# Editing a nanobody against Hoch_6869

The target is the bacterial nucleoid-associated protein Hoch_6869: MSDKNMPDLGNLMNLAQKLQGDVNKLQDELSRMECEASSGGGMVTARVNGEYQVVSIAIDKNVVDPEDVGMLQDLVVAAVNQAMTKMRDTAQQEMAKLTGGINVPGMPKMF

The starting nanobody, numbered sequentially rather than by an antibody scheme: QVQLQESGGGLVQAGGSLRLSCAASGNIRYLKTLGWYRQAPGKEREFVAAISNRGSPLYADSVKGRFTISRDNAKNTVYLQMNSLKPEDTAVYYCASISEMYWGQGTQVTVSS

Folding the sequences together gives this model.
Amino acid sequence: MSDKNMPDLGNLMNLAQKLQGDVNKLQDELSRMECEASSGGGMVTARVNGEYQVVSIAIDKNVVDPEDVGMLQDLVVAAVNQAMTKMRDTAQQEMAKLTGGINVPGMPKMF
Amino acid sequence: QVQLQESGGGLVQAGGSLRLSCAASGNIRYLKTLGWYRQAPGKEREFVAAISNRGSPLYADSVKGRFTISRDNAKNTVYLQMNSLKPEDTAVYYCASISEMYWGQGTQVTVSS
């Protein structure tokens, strides 16, 4: 009686394989995405991709001062970190939509 | 760690002036570039001004010519002189490290028309 209402092991394995395939496809799509963020009211803009590489940094020449590089350094750090956070948040949101909000063990967070 | 404490906010009429202060203490590594941000009700926090430990200022376009940022490194204090205030300058003003890792509690500035 109860066994007829239980999913068999083969069906569970098929669902797991499909989910893994969907996760792999999403990871590939996310790796091609880019996010950007700015600091200092737009003085520095960083763009990163879903592989968490910095793709570009744009710097307004008005913030470039050879006698005070500290301002530029801090602005670059801020822009890169904000862009990385945006990319991480995007990847987590898209993964949550796919998994219904269930954390997938062993999933890399570098996407 | 780092502590940032703002003061000097208040109510002022349009065209008036206020001077904000930010007293900073803690690990000097995180106090090199400090700045001001503001957040009006229902809006996102926005950059206002920053100043390096060497005294180089940076301003948002909306405040250039009206606001002046300065610092006294001996007192670890950063100042924002706000002149020609407008109702749209009404916001909570936050002192922060420019990396945005450390924030003060905020001080209210209200500019009446």

All structures and changes in binding described here are predictions, not measurements.

1. The first edit is L58->Y in the binder's CDR2, where leucine rests against the target's G40, M43 and M71. The design is expected to be a weaker binder than the starting baseline and is dropped. Tyrosine keeps both methionines and reaches V63, and the binder's framework F47 picks up M43, but Y58 loses G40. A rigid ring with a polar tip may fit this greasy patch less well than leucine.

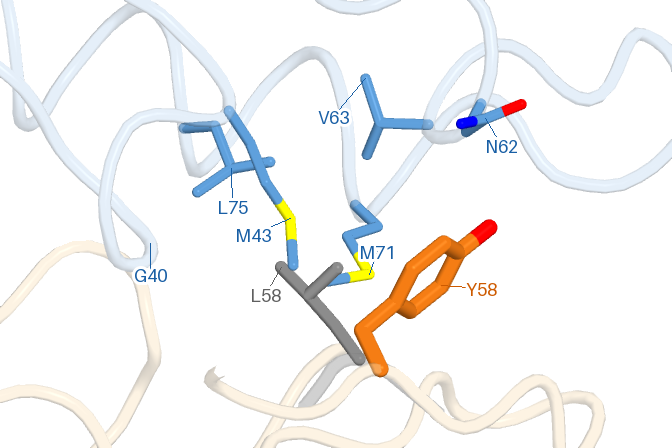
L58->Y beside target G40, M43, V63 and M71, with the old side chain gray, the new one orange and the target's residues blue. In every panel, a dashed line is a polar contact in that particular model; a bond that most other predictions lack is treated as absent in the text.

2. In CDR3, I98->K replaces an isoleucine lying against the target's D74 and L75. By the score, the result is inferior, and no reliable bound structure emerges. Lysine might in principle pair with D74, but losing a branched hydrophobic group beside L75 probably costs more.

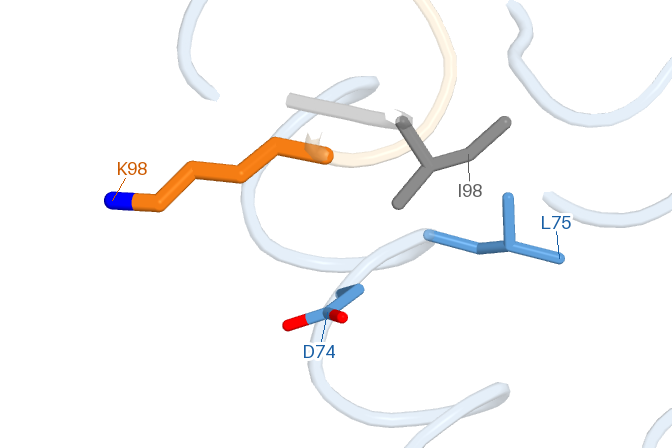
I98->K with target D74 and L75.

3. S52->K and L58->F come together in CDR2. S52 hydrogen-bonds to the target's D68 and touches M71, while L58 sits in its methionine patch. This design is expected to be a much weaker binder. Its placement is uncertain, and the edits cannot be separated, though a long lysine may well crowd a site that holds a small hydroxyl.

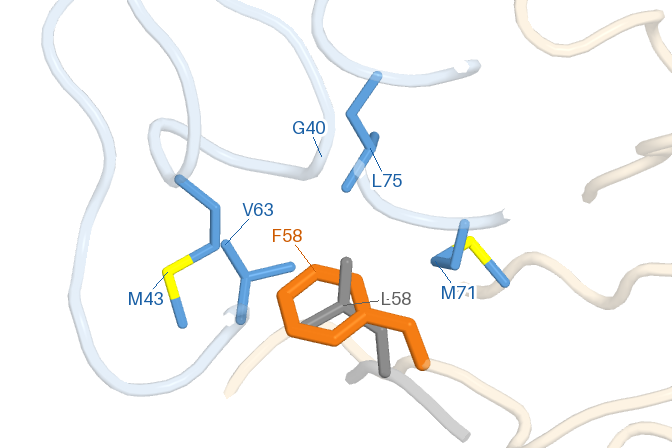
L58->F among target G40, M43, V63, M71 and L75.

4. R54->Y and S56->D alter two CDR2 residues that lean on the target's D68, with S56 also hydrogen-bonding to it. The pair is inferior by the score and has no dependable binding geometry. Electrostatics is a plausible reason: the edits remove a positive charge and add a negative one, facing a target loop that carries D65, E67 and D68.

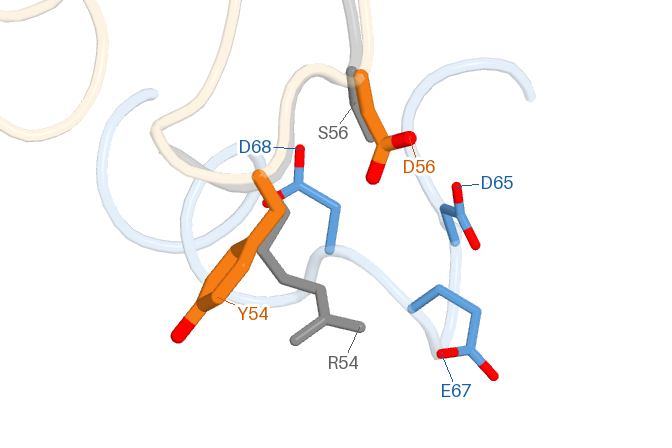
S56->D and R54->Y with target D65, E67 and D68.

5. This design combines R54->K, L58->H and I98->Y, at positions touching the target's D68, its methionine patch, and D74 and L75, respectively. We expect a weaker binder. The model cannot place it with confidence. Lysine preserves the charge at 54, so I would suspect the two polar rings that replace aliphatic contacts, although neither is tested alone.

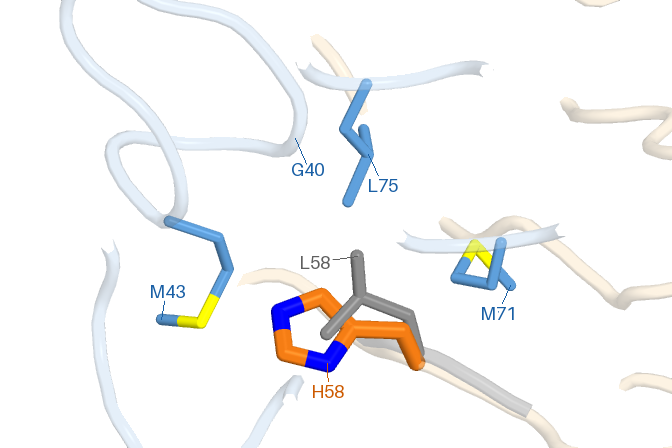
L58->H, laid onto the earlier design's pose, with target G40, M43, M71 and L75.

6. S52->P and R54->K both change residues that contact the target's D68, the serine through a hydrogen bond. The design comes out inferior by the score, without a trustworthy structure of the complex. Proline has no hydroxyl to offer D68 and restricts the loop's backbone, making it the likelier cause.

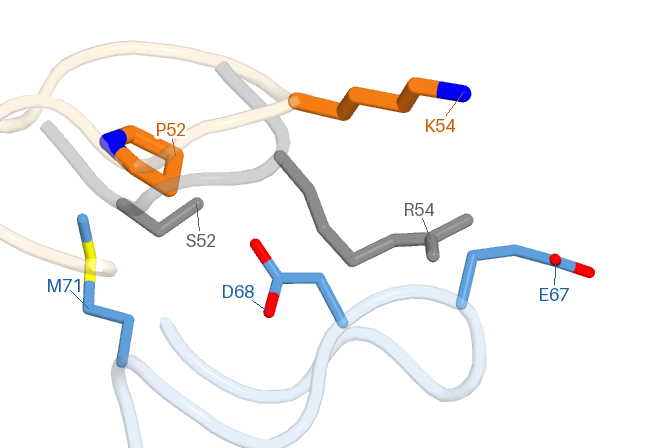
S52->P and R54->K near target E67, D68 and M71.

7. Next are I51->Q and R54->N in CDR2, where I51 only grazes the target's M71 and R54 lies against D68. Predicted binding is about the same, so the baseline stands. Q51 remains peripheral, N54 makes no lasting contact, and the binder's S56 loses its hydrogen bond to D68. Meanwhile, K32 in CDR1 gains a hydrogen bond to the target's Q73 and a salt bridge to D74, which may offset those losses.

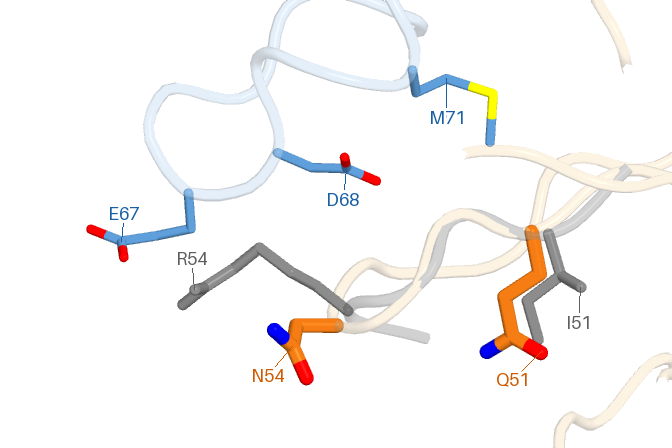
R54->N and I51->Q with target E67, D68 and M71.

8. A50->V in CDR2 accompanies I98->Y and S99->E in CDR3. A50 and S99 merely brush the target's M71 and A78, respectively, while I98 contacts D74 and L75. The design is expected to be a weaker binder, and where it sits is unclear. Extra bulk could be responsible, as could a new carboxylate near D74.

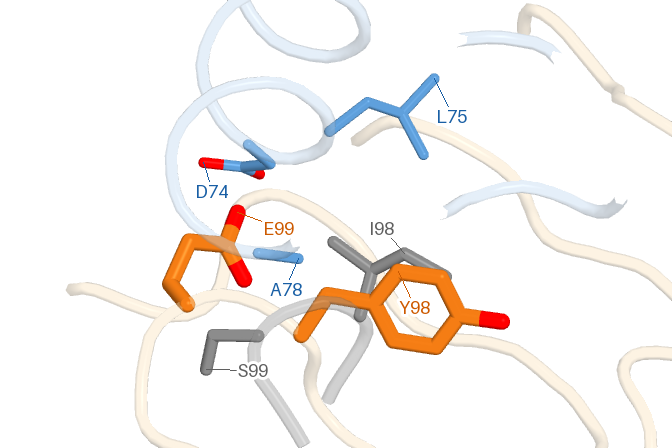
I98->Y and S99->E, laid onto the earlier design's pose, with target D74, L75 and A78.

9. I51->P in CDR2 and E100->Q in CDR3 replace residues in only glancing contact with the target's M71 and Q82. By the score this design is far inferior, and it has no well-defined placement. Such light contacts do not explain the drop. Proline may disturb the strand leading into CDR2, since glutamine at 51 was tolerated in design 7.

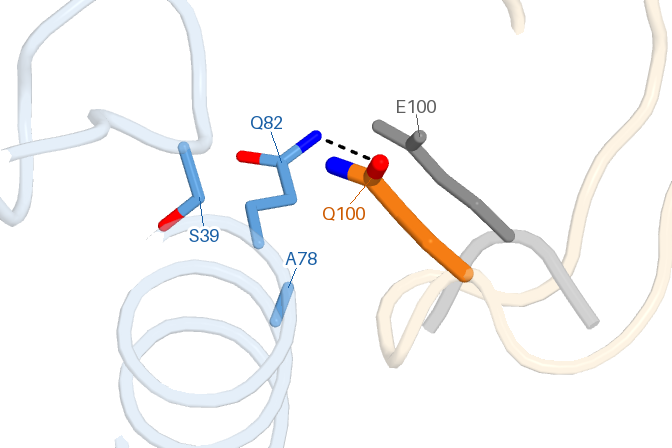
E100->Q with target S39, A78 and Q82.

10. P57->T changes a CDR2 proline that has no consistent contact with the target. The design is expected to be a stronger binder and becomes the baseline. T57 itself only skims the target's M71, but the binder's S56 now rests against that methionine and K32 forms a salt bridge with D74. The benefit is probably indirect, with a less constrained backbone letting the loop settle.

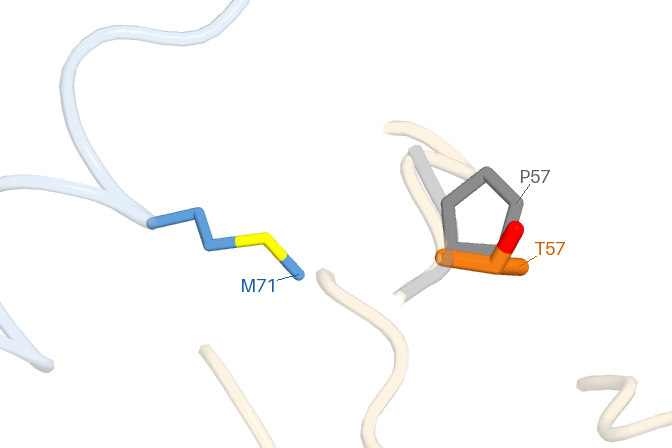
P57->T beside target M71.

11. With T57 in place, L58->K replaces a leucine that now contacts the target's G40, M43 and L75. The expectation is a much weaker binder, with no convincing bound arrangement. This single edit puts a charge into a nonpolar patch, where the cost of shedding water would probably go unrepaid.

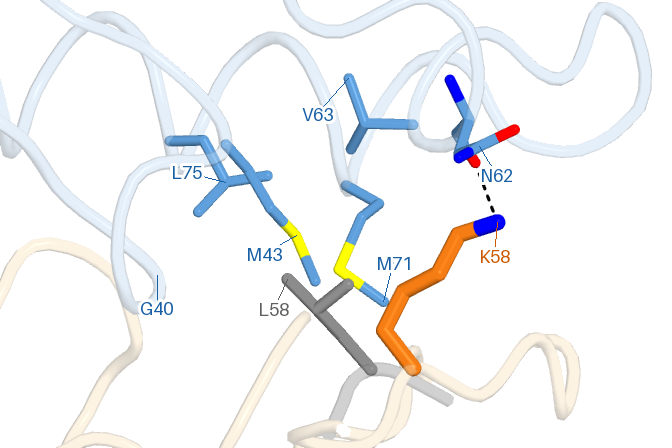
L58->K among target G40, M43, V63, M71 and L75.

12. I28->T and K32->G in CDR1 are joined by R54->K. I28 has no regular target contact, K32 pairs with D74, and R54 touches D68 and hydrogen-bonds to the backbone of E67. The design is level with the baseline by the score and is not kept. T28 stays clear of the target, K54 reproduces the arginine's contacts, and G32 gives up the salt bridge. That bridge therefore seems dispensable, unless the other edits compensate.

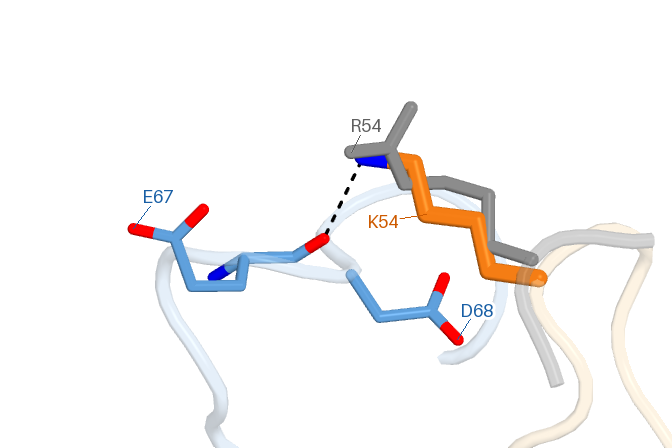
R54->K with target E67 and D68.

13. S52->T is paired with R54->K. The serine hydrogen-bonds to the target's D68 and touches M71, and the arginine contacts E67 and D68. This design is superior by the score, and both edits enter the baseline. T52 keeps the hydrogen bond and M71 while adding packing against D68, and K54 retains only D68. Elsewhere in the binder, A50 and L58 gain M71 and L58 reaches V63, although S56 loses M71 and I98 loses L75. Threonine's extra methyl may snug the fit without sacrificing the hydroxyl, but the gain belongs to the pair.

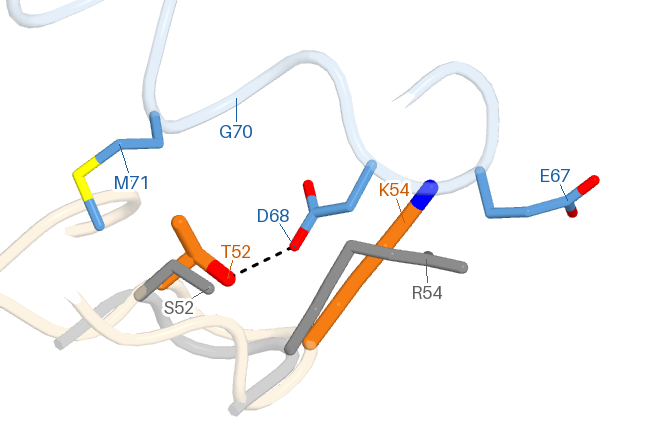
S52->T and R54->K with target E67, D68, G70 and M71.

14. S56->R and T57->L replace a serine hydrogen-bonded to the target's D68 and a threonine at the fringe of M71. The design is expected to be a far weaker binder. Yet R56 looks busy, with a salt bridge to D65, a hydrogen bond to the backbone of N62, and packing against D65, D68 and M71, while L57 stays marginal. The hydrogen bond to D68 is gone, which may matter, but the contacts do not account for so large a loss.

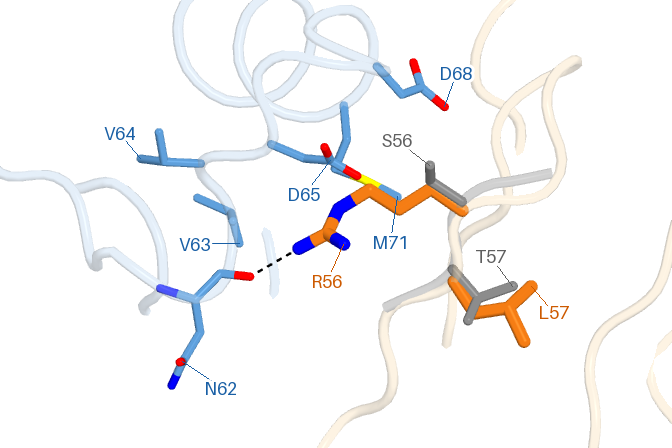
S56->R and T57->L with target N62, D65, D68 and M71.

15. T57->D and L58->W alter that same lightly engaged threonine and the leucine now nestled among the target's G40, M43, V63 and M71. The score makes this design far inferior. D57 loses touch with the target, while W58 keeps M43, V63 and M71 and hydrogen-bonds to the G40 backbone. The binder's I98 regains L75, but T33 loses its backbone hydrogen bond to D74, A50 loses M71 and S99 loses V77. The bulky indole may lever the binder out of position, and a negative charge near the acidic loop could add to the cost.

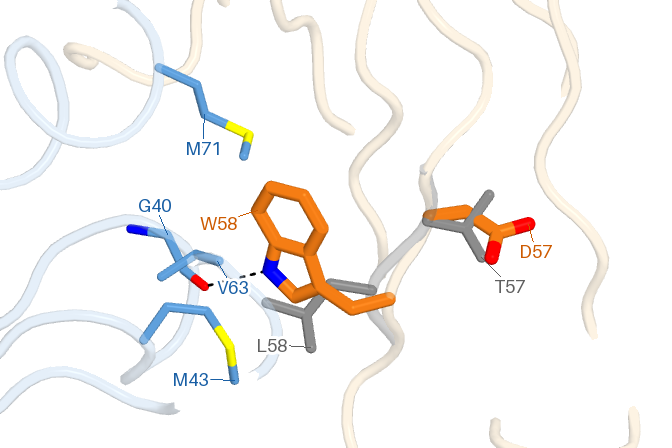
L58->W and T57->D, with the old binder laid onto the new pose, beside target G40, M43, V63 and M71.

16. N53->R changes a CDR2 residue that makes no sustained contact with the target. Expected binding is essentially unchanged, and the baseline stays. The binder's K54 gains a hydrogen bond to the target's E67 backbone and I98 recovers L75, but R53 itself finds no partner. Positive charge apparently offers little from this position.

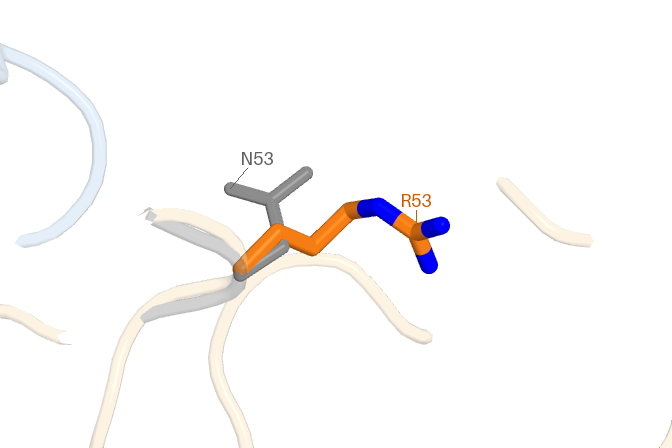
N53->R, with no target residue close enough to be drawn.

17. T33->S in CDR1 comes with S99->A in CDR3. T33 lies against the target's M71 and D74 and hydrogen-bonds to D74 through both side chain and backbone, while S99 touches D74 and V77. The design ties with the baseline by the score and is set aside. S33 keeps both hydrogen bonds but loses the packing, A99 keeps the serine's contacts, and the binder's K32 now leans on D74. The hydrogen bonds may be what counts most at 33.

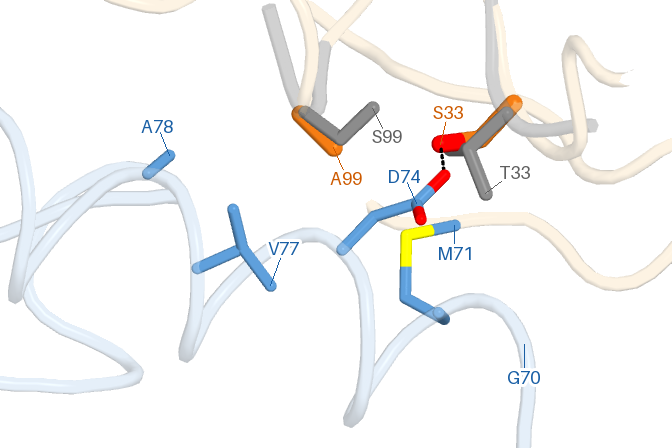
T33->S and S99->A with target M71, D74, V77 and A78.

18. R29->S in CDR1 joins S99->A and M101->G in CDR3. R29 has no stable target contact, S99 touches D74 and V77, and M101 lies on A78 and Q82. This design is expected to be a stronger binder, and all three edits are kept. S29 and G101 make no persistent contact, A99 holds D74 and V77, and the binder's K32 again gains packing on D74. These contacts do not explain the gain. Glycine might relax CDR3, but no edit is isolated.

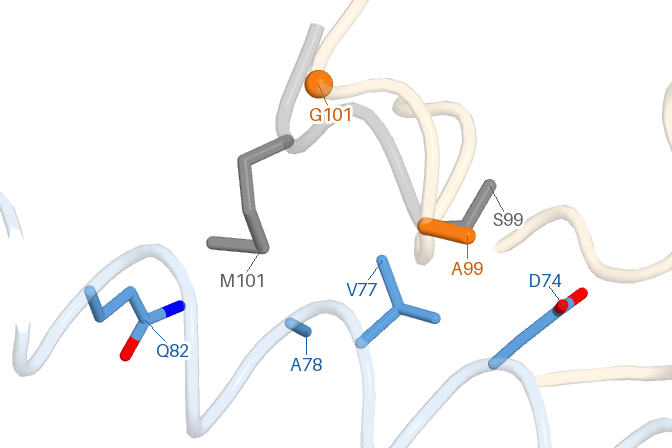
S99->A and M101->G with target D74, V77, A78 and Q82.

The best design is design 18, which carries R29->S, S52->T, R54->K, P57->T, S99->A and M101->G. It is expected to be a much stronger binder than the start, with a moderately confident predicted interface.

Its sequence is: QVQLQESGGGLVQAGGSLRLSCAASGNISYLKTLGWYRQAPGKEREFVAAITNKGSTLYADSVKGRFTISRDNAKNTVYLQMNSLKPEDTAVYYCASIAEGYWGQGTQVTVSS

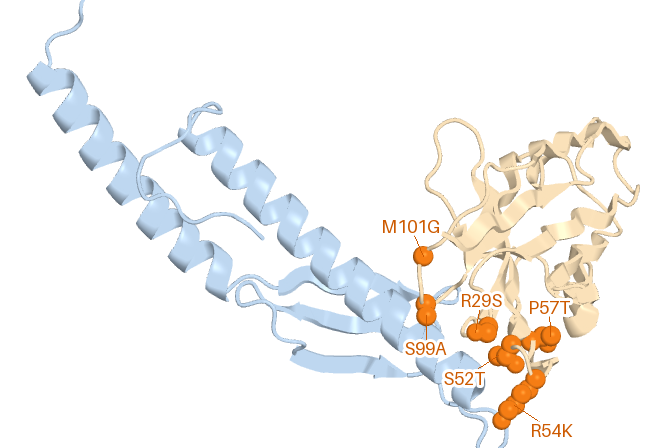
The final complex, with the target pale blue, the binder pale orange and the side chains that differ from the start shown as orange spheres.

The predictions favor a binder that covers the target's hydrophobic patch at M43, V63 and M71 while hydrogen-bonding to two nearby aspartates, D68 and D74. For the patch, they prefer leucine at binder position 58, with A50 against M71 and F47 over the target's G40 and G41. Tyrosine and lysine at 58 each lose ground on their own, and every combination with another ring there loses too.

For D68, they favor small hydroxyl side chains, threonine at 52 and serine at 56, with lysine or arginine tolerated at 54 and threonine preferred to proline at 57. For D74, they favor threonine or serine at 33, isoleucine at 98 and a small residue at 99, while the salt bridge from K32 looks optional.

The predictions argue against bulk or charge at 58 and 98 and, on the less direct evidence of combined edits, against proline at 51 or 52, long side chains at 52 or 56, and carboxylates facing the target's acidic residues. Compact side chains that preserve the fit generally fare better in these models than large ones that reach for extra contacts.